# Design review: a minibinder against a bacterial phytanoyl-CoA dioxygenase

The target is phytanoyl-CoA dioxygenase from Bacteria; the sequence below may be one domain of it. Enzymes of this family typically use iron and 2-oxoglutarate to oxidize their substrates. The binder is a 77-residue minibinder.

Target sequence: MDTDQVLLSQCHHNCVMTKAPGYSSVTLWHQDIRYWRFEQPGLVSLWLALGRETEENGALKIIPGSHRMAFTHDRLDDAKFLKPELPENQALIATARNVELEPGDALLFHAQAFHAAGRNTTDRTKLSCVFTYHAAHNAPVPGTRSAQYASIPVG

Starting binder sequence: MLRPVTLEVTLDPIENGIKITIKYKGSSKEKTLTLKEFFDFIKYNGVLILGKDGKSARLTIMVRDEDDLDFFFFFDF

Here is the predicted structure of the unmutated complex.
């Protein structure tokens, strides 16, 4: 296998995501990499909007540049979400951008990027597709869920 | 203090990669990247919003001021 090749993970994301009206929850500020086991944290996810995504229907919020910041563990709770009461975290969250998308638009983001979402306050379900990619030389850790299915070459 | 700034980007697929064009302050610069180099470009910058046509995109970078942004465009890109 070409070590410069980009691969699609079959283990992470690779699904349709829904956010239903009325029962949707907020998604707290987190980094996806905390749930994955790869040799290096540099994976990229593609979030494809199947319908319009807006602040009102729970579109993602993302903190640009957060993938390159170091975080001490005292900034995160036991579930690895940013603690909302800390002033340093509040200042960071204040730099977040809403990711508003038209149908067919996509967000590409680093696995270490902090992101969140509010509730869907509209009367329609929000639908998205999400895929995750990694370089061939960045292998999943054997014996973990990240290594359960082989990754698929892209291009 | 770092702040996010969004730049307009055009992506053009080519035989062995992707041509990326950034326009800023009346200037236009382009680079040709392999797929792996494009993947690394996303990893370094962290966020890219790709329009449904697969060609128009928005790149968000973190800068302290306009001098940082000028340096990124005129020297780093």
């Amino acid at each position: 296998m070409d070590t410069d090749q980009v691969l699609l993970s079959q283990c992470h994301h690779n699904c349709v995501m829904t956010k239903a009206p009325g029962y949707s929850s907020v998604t707290l500020w987190h980094q996806d990499i905390r749930y994955w086991r790869f040799e290096q944290p540099g994976l990229v996810s593609l979030w494809l909007a199947l319908g319009r995504e807006t602040e009102e229907n729970g579109a993602l919020k993302i903190i640009p540049g957060s993938h390159r910041m170091a975080f001490t563990h005292d900034r995160l709770d036991d579930a690895k979400f940013l603690k909302p009461e800390l002033p340093e975290n509040q200042a960071l969250i204040a730099t977040a951008r809403n990711v508003e998308l038209e149908p067919g638009d996509a967000l590409l983001f680093h696995a270490q990027a902090f992101h969140a979402a509010g509730r869907n306050t509209t009367d329609r379900t929000k639908l998205s597709c999400v895929f995750t990619y990694h370089a061939a030389h960045n292998a999943p850790v054997p014996g973990t869920r990240s290594a359960q299915y082989a990754s698929i070459p892209v291009g | 203090m770092l702040r996010p700034v969004t730049l307009e980007v055009t992506l053009d697929p080519i035989e062995n990669g992707i041509k990326i064009t950034i326009k800023y302050k009346g200037s236009s610069k382009e680079k040709t990247l392999t797929l792996k180099e494009f993947f690394d470009f996303i990893k370094y910058n962290g966020v890219l919003i790709l329009g449904k046509d697969g060609k128009s995109a928005r790149l968000t970078i973190m800068v302290r001021d306009e001098d940082d942004l000028d340096f990124f465009f005129f020297f780093d890109f």

Structures and outcomes alike were computed, not measured: a model judged predicted interfaces, and whether any of these designs really binds is unknown.

## The site

The binder lay along the target strand running from Gly104 to His110. Binder residues Gly46, Leu48 and Leu50 paired backbone to backbone with the target's His110, Leu108 and Ala106, so one binder strand extended the target's sheet. Beside it, a binder helix set Leu35, Phe39 and Ile42 against a greasy patch including the target's Val6, Val44, Tyr133 and Val154. At the other edge, binder residues Pro4, Thr60 and Met62 met the target's Pro64, with Arg97 close by.

All swaps below are in the binder. Each step began from the best design so far, called the incumbent.

## Step 1: I42L

Ile42, on the helix, packed against the target's Val44. The swap to leucine kept the side chain oily and the same size, changing only its branching. It was predicted to diminish binding greatly, and the incumbent stayed. The variant had no reliable predicted placement, so no new contacts can be read. Perhaps leucine's different shape filled the space by Val44 less well.

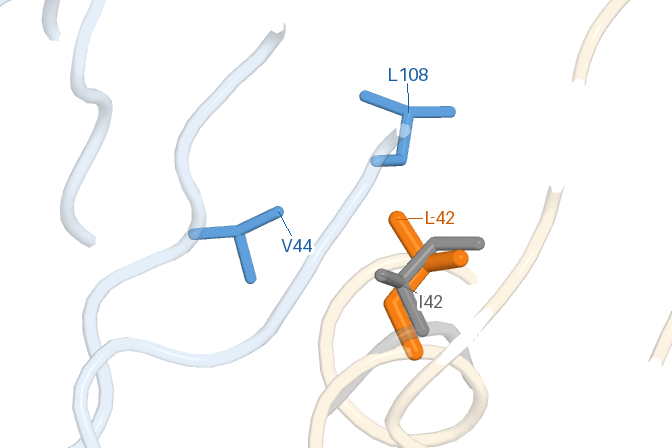
Close-up of I42L beside the target's Val44 and Leu108, with the old side chain in gray, the new one in orange and target residues in blue. Throughout, dashed lines are the polar contacts of just the one model drawn; the description keeps to bonds found in a majority of the models.

## Step 2: K36E and I42K

Two helix swaps came together. Lys36 lay against the target's Asp4 and Ala135, and Ile42 against Val44. Predicted affinity fell sharply, so neither swap was kept. The new contacts could not be placed with confidence. Glutamate would put a negative charge near negative Asp4, and lysine a charge near oily Val44; the pair cannot be separated.

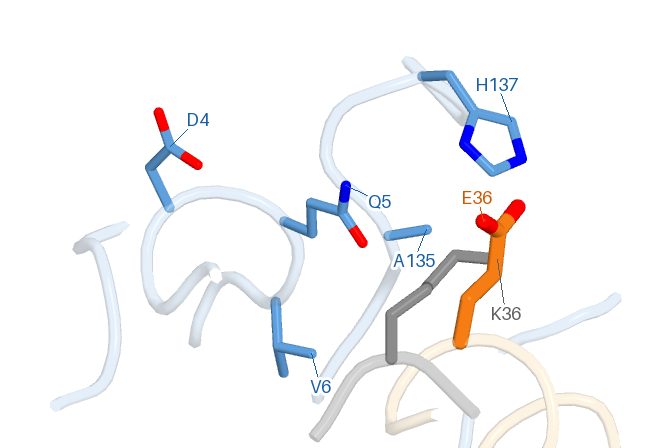
Close-up of K36E, with the target's Asp4, Gln5, Val6, Ala135 and His137.

## Step 3: V5A

Val5, on the first strand, made only marginal contact with the target's Arg97. Trimming it to alanine was predicted to diminish binding by a large margin, and the incumbent stood. The variant's pose was too uncertain to interpret. So slight a contact does not explain so large a drop; alanine's smaller size may have cost the binder some internal packing.

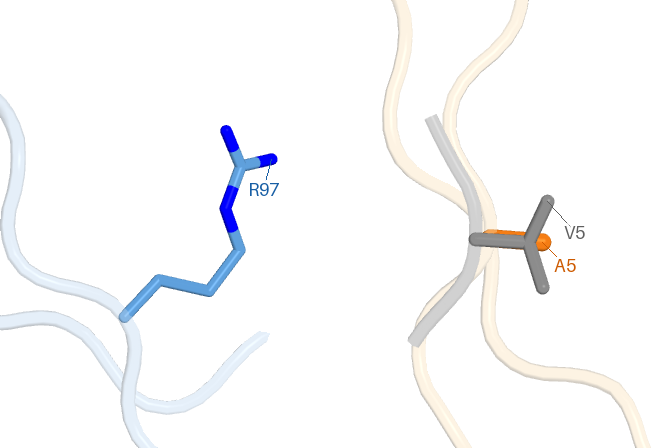
Close-up of V5A near the target's Arg97.

## Step 4: V47T

Val47, on the strand that pairs with the target, packed on the target's Ile62. Threonine is nearly the same size but carries a hydroxyl. Predicted affinity fell, and valine was retained. The model gave no dependable view of the new contacts. A likely reason is that a polar group suits the oily surface of Ile62 poorly.

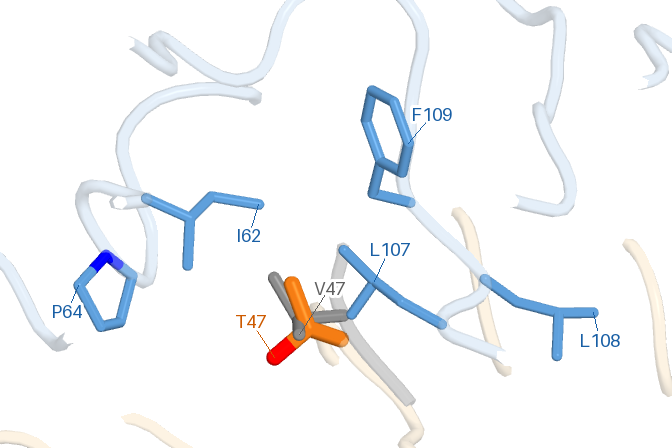
Close-up of V47T, with the target's Ile62, Pro64, Leu107, Leu108 and Phe109.

## Step 5: L48K

Next to it, Leu48 paired through its backbone with the target's Leu108 and also packed on that residue. The swap put a long, charged lysine there. Binding was predicted to diminish greatly, leaving the incumbent in place. Its contacts could not be resolved reliably, but a positive charge facing a leucine, with no acidic partner recorded, is a plausible cause.

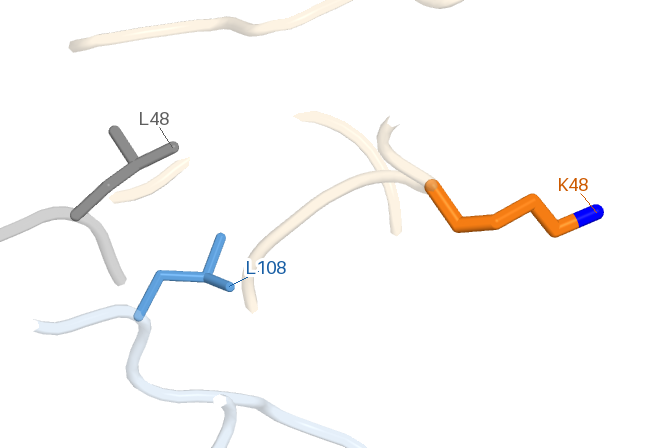
Close-up of L48K, laid onto the earlier design's pose, with the target's Leu108.

## Step 6: L35W

Leu35, on the helix, packed between the target's Val6 and Val154. Tryptophan is also hydrophobic but much larger. The swap was predicted to diminish binding and was not carried forward. With no trustworthy pose for the variant, the best inference is one of size: the space between those valines may not admit so broad a ring system.

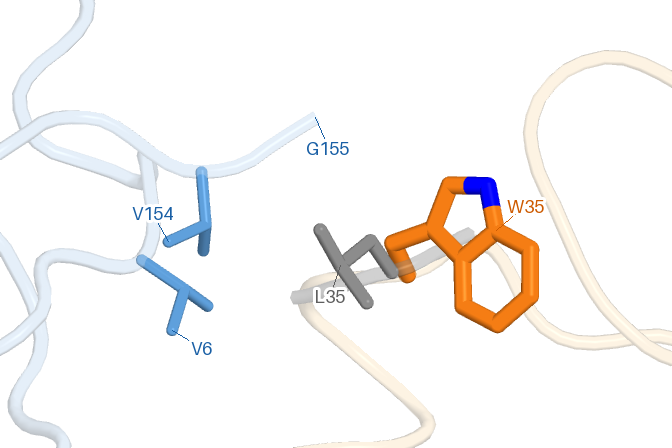
Close-up of L35W, with the target's Val6, Val154 and Gly155.

## Step 7: F39D and K52R

Again two swaps were made at once. Phe39 packed on the target's Val6, Val44, Tyr133 and His134, while Lys52, in a loop, packed on Gly104 and made a backbone hydrogen bond to Asp105. Predicted affinity fell steeply, and both were dropped. The new interface could not be read. Replacing a large aromatic ring with a charged aspartate is the more drastic change, but the step does not isolate it.

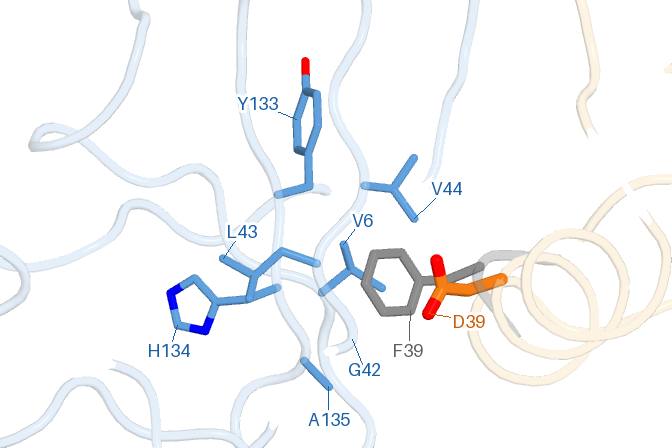
Close-up of F39D, laid onto the earlier design's pose, with the target's Val6, Gly42, Leu43, Val44, Tyr133, His134 and Ala135.

## Step 8: G46N

Gly46, in the loop before the pairing strand, made backbone hydrogen bonds to the target's His67 and His110. Asparagine adds a polar side chain where there was none. The swap was predicted to diminish binding, so glycine remained. No firm pose emerged for the variant. The added bulk may have disturbed the close backbone pairing.

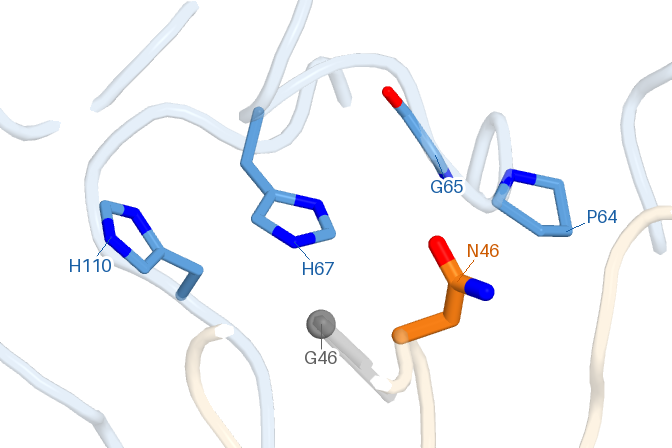
Close-up of G46N, with the target's Pro64, Gly65, His67 and His110.

## Step 9: G46N and M62W

The same asparagine was tried with a second swap, tryptophan for Met62, which packed on the target's Pro64. Predicted affinity dropped by a wide margin, and the incumbent held. The contacts remained unresolved. This was a larger fall than G46N gave alone, suggesting that M62W added harm, perhaps through its size.

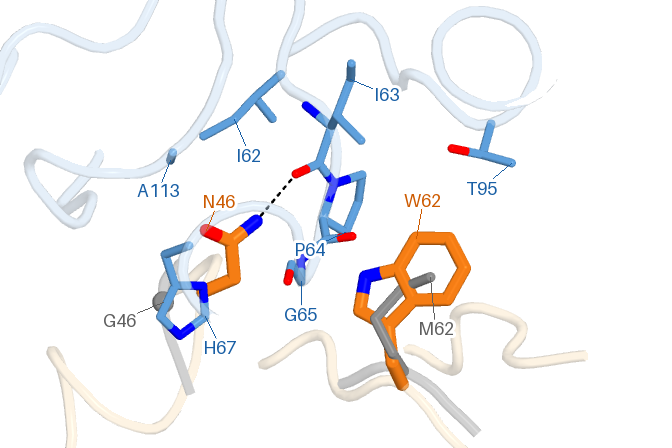
Close-up of G46N and M62W, with the target's Ile62, Ile63, Pro64, Gly65, His67, Thr95 and Ala113.

## Step 10: L35F

Leu35, against the target's Val6 and Val154, was now swapped for phenylalanine, an aromatic residue smaller than tryptophan. Binding was predicted to diminish here too, and leucine stayed. The placement was again unreliable. As with L35W, the likely objection is a ring too bulky for this spot.

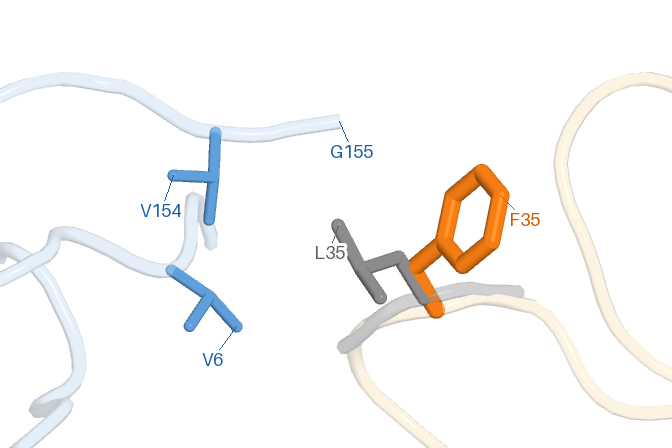
Close-up of L35F, with the target's Val6, Val154 and Gly155.

## Step 11: K43M

Lys43, near the end of the helix, packed on the target's Gly42 and His110 and made a backbone hydrogen bond to His67. Methionine keeps a long, flexible chain but loses the charge. The swap was predicted to boost binding greatly and became the incumbent. Met43 kept every one of those contacts. The gain probably reflects the removal of a charge that had no recorded acidic partner.

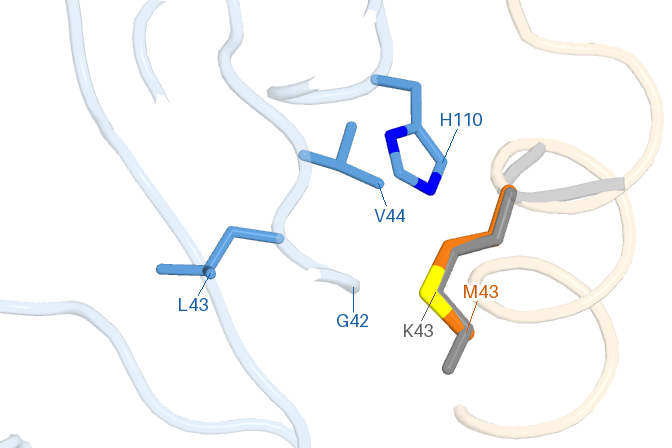
Close-up of K43M, with the target's Gly42, Leu43, Val44 and His110.

## Step 12: P4G

Pro4, on the first strand, packed on the target's Pro64 and Arg97. Glycine removes the side chain entirely. Predicted affinity rose, and the swap was carried forward. Gly4 gave up that packing but made a backbone hydrogen bond to Arg97. Elsewhere, Leu35 lost its contact with Val6 and Lys36 its contact with Ala135. The new bond may have helped, as glycine's backbone is freer than proline's, but the contact list alone does not account for the gain.

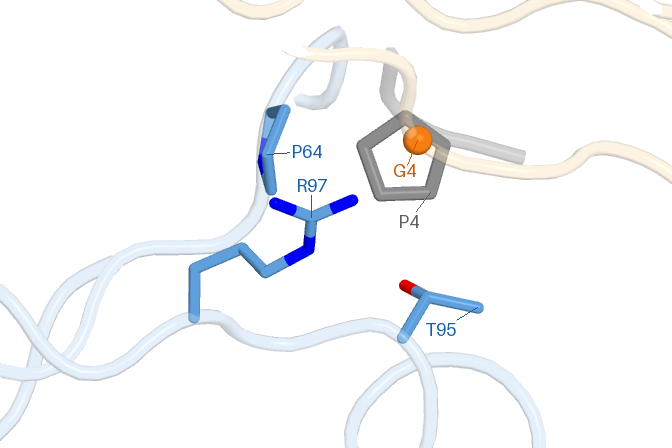
Close-up of P4G, with the target's Pro64, Thr95 and Arg97.

## Step 13: Y44W

Tyr44, at the helix end, made backbone hydrogen bonds to the target's His67 and Arg68 and packed on Arg68. Tryptophan offers a larger aromatic surface. The swap was predicted to diminish binding, and tyrosine was kept. Trp44 reproduced all the same contacts, so they do not explain the loss.

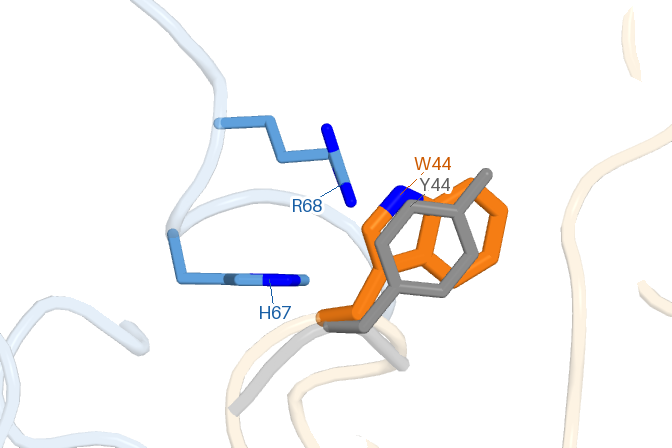
Close-up of Y44W, with the target's His67 and Arg68.

## Step 14: M62W

Here M62W was tried alone. Met62, on the last strand, packed on the target's Pro64 and Thr95. Predicted affinity fell heavily, and methionine stayed. Trp62 packed on Pro64 and Gly65, and its side chain hydrogen-bonded to the backbone of Pro64, but contact with Thr95 was gone. Leu35 and Lys36 even regained Val6 and Ala135. Contacts were not short, so the penalty may lie in fitting such a bulky ring.

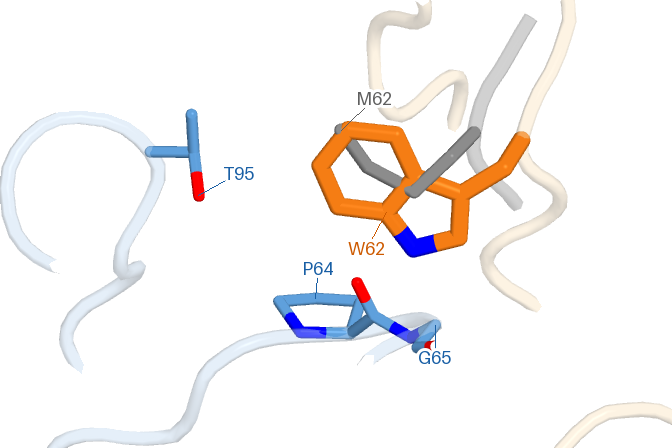
Close-up of M62W, with the target's Pro64, Gly65 and Thr95.

## Step 15: G46K

Gly46 still paired with the target's His67 and His110 through its backbone, and this time lysine replaced it. The swap was predicted to diminish binding greatly, so the incumbent was unchanged. The new contacts could not be determined. Lysine brings both bulk and positive charge, and with G46N also unfavorable, any side chain here looks risky.

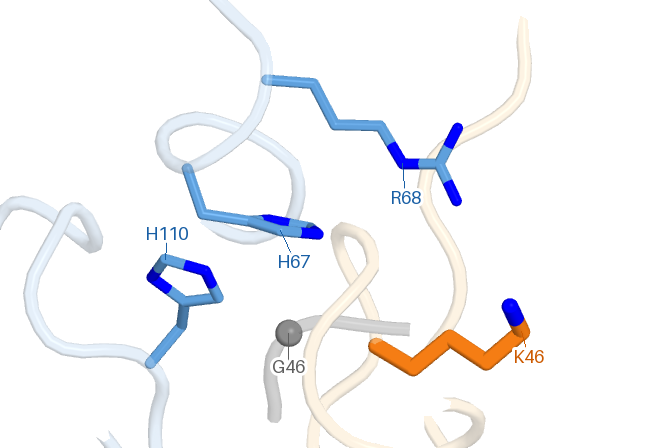
Close-up of G46K, laid onto the earlier design's pose, with the target's His67, Arg68 and His110.

## Step 16: I22V and T60I

Two swaps were paired. Ile22 had no steady contact with the target, while Thr60, on the last strand, packed on Pro64. Together they were predicted to boost binding, and both were carried forward. Val22 still made no steady contact, and Ile60 still packed on Pro64; Gly46 lost its hydrogen bond to His67. Isoleucine's oilier surface may suit Pro64 better, though the shared gain cannot be assigned to either swap.

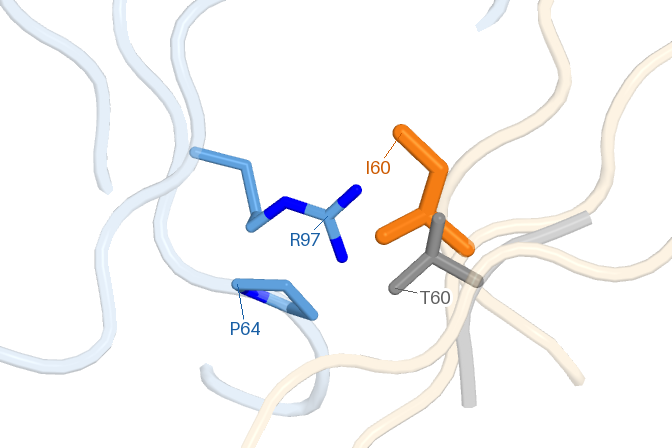
Close-up of T60I, with the target's Pro64 and Arg97.

## Step 17: G4P and Y44K

Proline was returned to position 4, where Gly4 made a backbone hydrogen bond to the target's Arg97, and lysine replaced Tyr44, which bonded to His67 through its backbone. Predicted affinity was essentially unchanged, so the incumbent stayed. Pro4 packed on Pro64, Thr95 and Arg97 and kept the backbone bond; Lys44 kept its own. Leu35 regained Val6, and Phe38 reached Leu108. The extra contacts brought no predicted gain, and opposing effects of the two swaps cannot be ruled out.

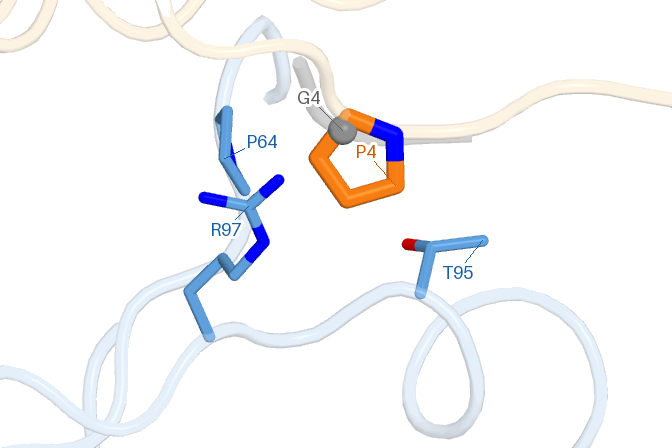
Close-up of G4P, with the target's Pro64, Thr95 and Arg97.

## The final design

The best design was the incumbent from step 16, carrying P4G, I22V, K43M and T60I. Its predicted affinity was far above the start's, and its interface was predicted with confidence.

Final binder sequence: MLRGVTLEVTLDPIENGIKITVKYKGSSKEKTLTLKEFFDFIMYNGVLILGKDGKSARLIIMVRDEDDLDFFFFFDF

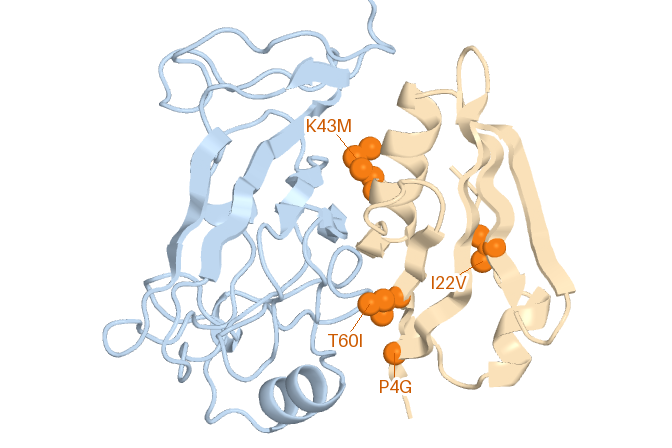
The whole final complex, with the target in pale blue, the binder in pale orange and the side chains that differ from the start as orange spheres.

## What this target wants from a binder

The predictions favor a binder strand that extends the target's sheet, with oily side chains around it. On that strand, Val47 against Ile62 and Leu48 against Leu108 should stay hydrophobic; threonine and lysine, respectively, were predicted to weaken them. Position 46 is best left as glycine, since both asparagine and lysine lowered predicted affinity.

On the helix, the predictions favor a compact leucine at 35, facing Val154, and isoleucine at 42, facing Val44, where even leucine fared much worse. Phe39 covers Val6, Val44, Tyr133 and His134 and looks worth keeping, as does Lys36 near Asp4, though each was tested only alongside another swap. Position 43 favored uncharged methionine over lysine, the clearest single gain. Tyrosine at 44 was preferred to tryptophan, while lysine there was tried only with G4P.

Around Pro64, methionine at 62 was strongly favored over tryptophan. Isoleucine at 60 is promising, but its gain was shared with I22V. Glycine at 4 improved on proline when tested alone, yet proline's return beside Y44K made no difference, so that preference is less settled. Valine at 5 should not be trimmed, even though it hardly meets the target.

What to avoid, on these predictions, is charge facing the oily patches, side chains at the glycine turn, and large rings at positions 35 and 62. A longer contact list was not a dependable guide to a better design.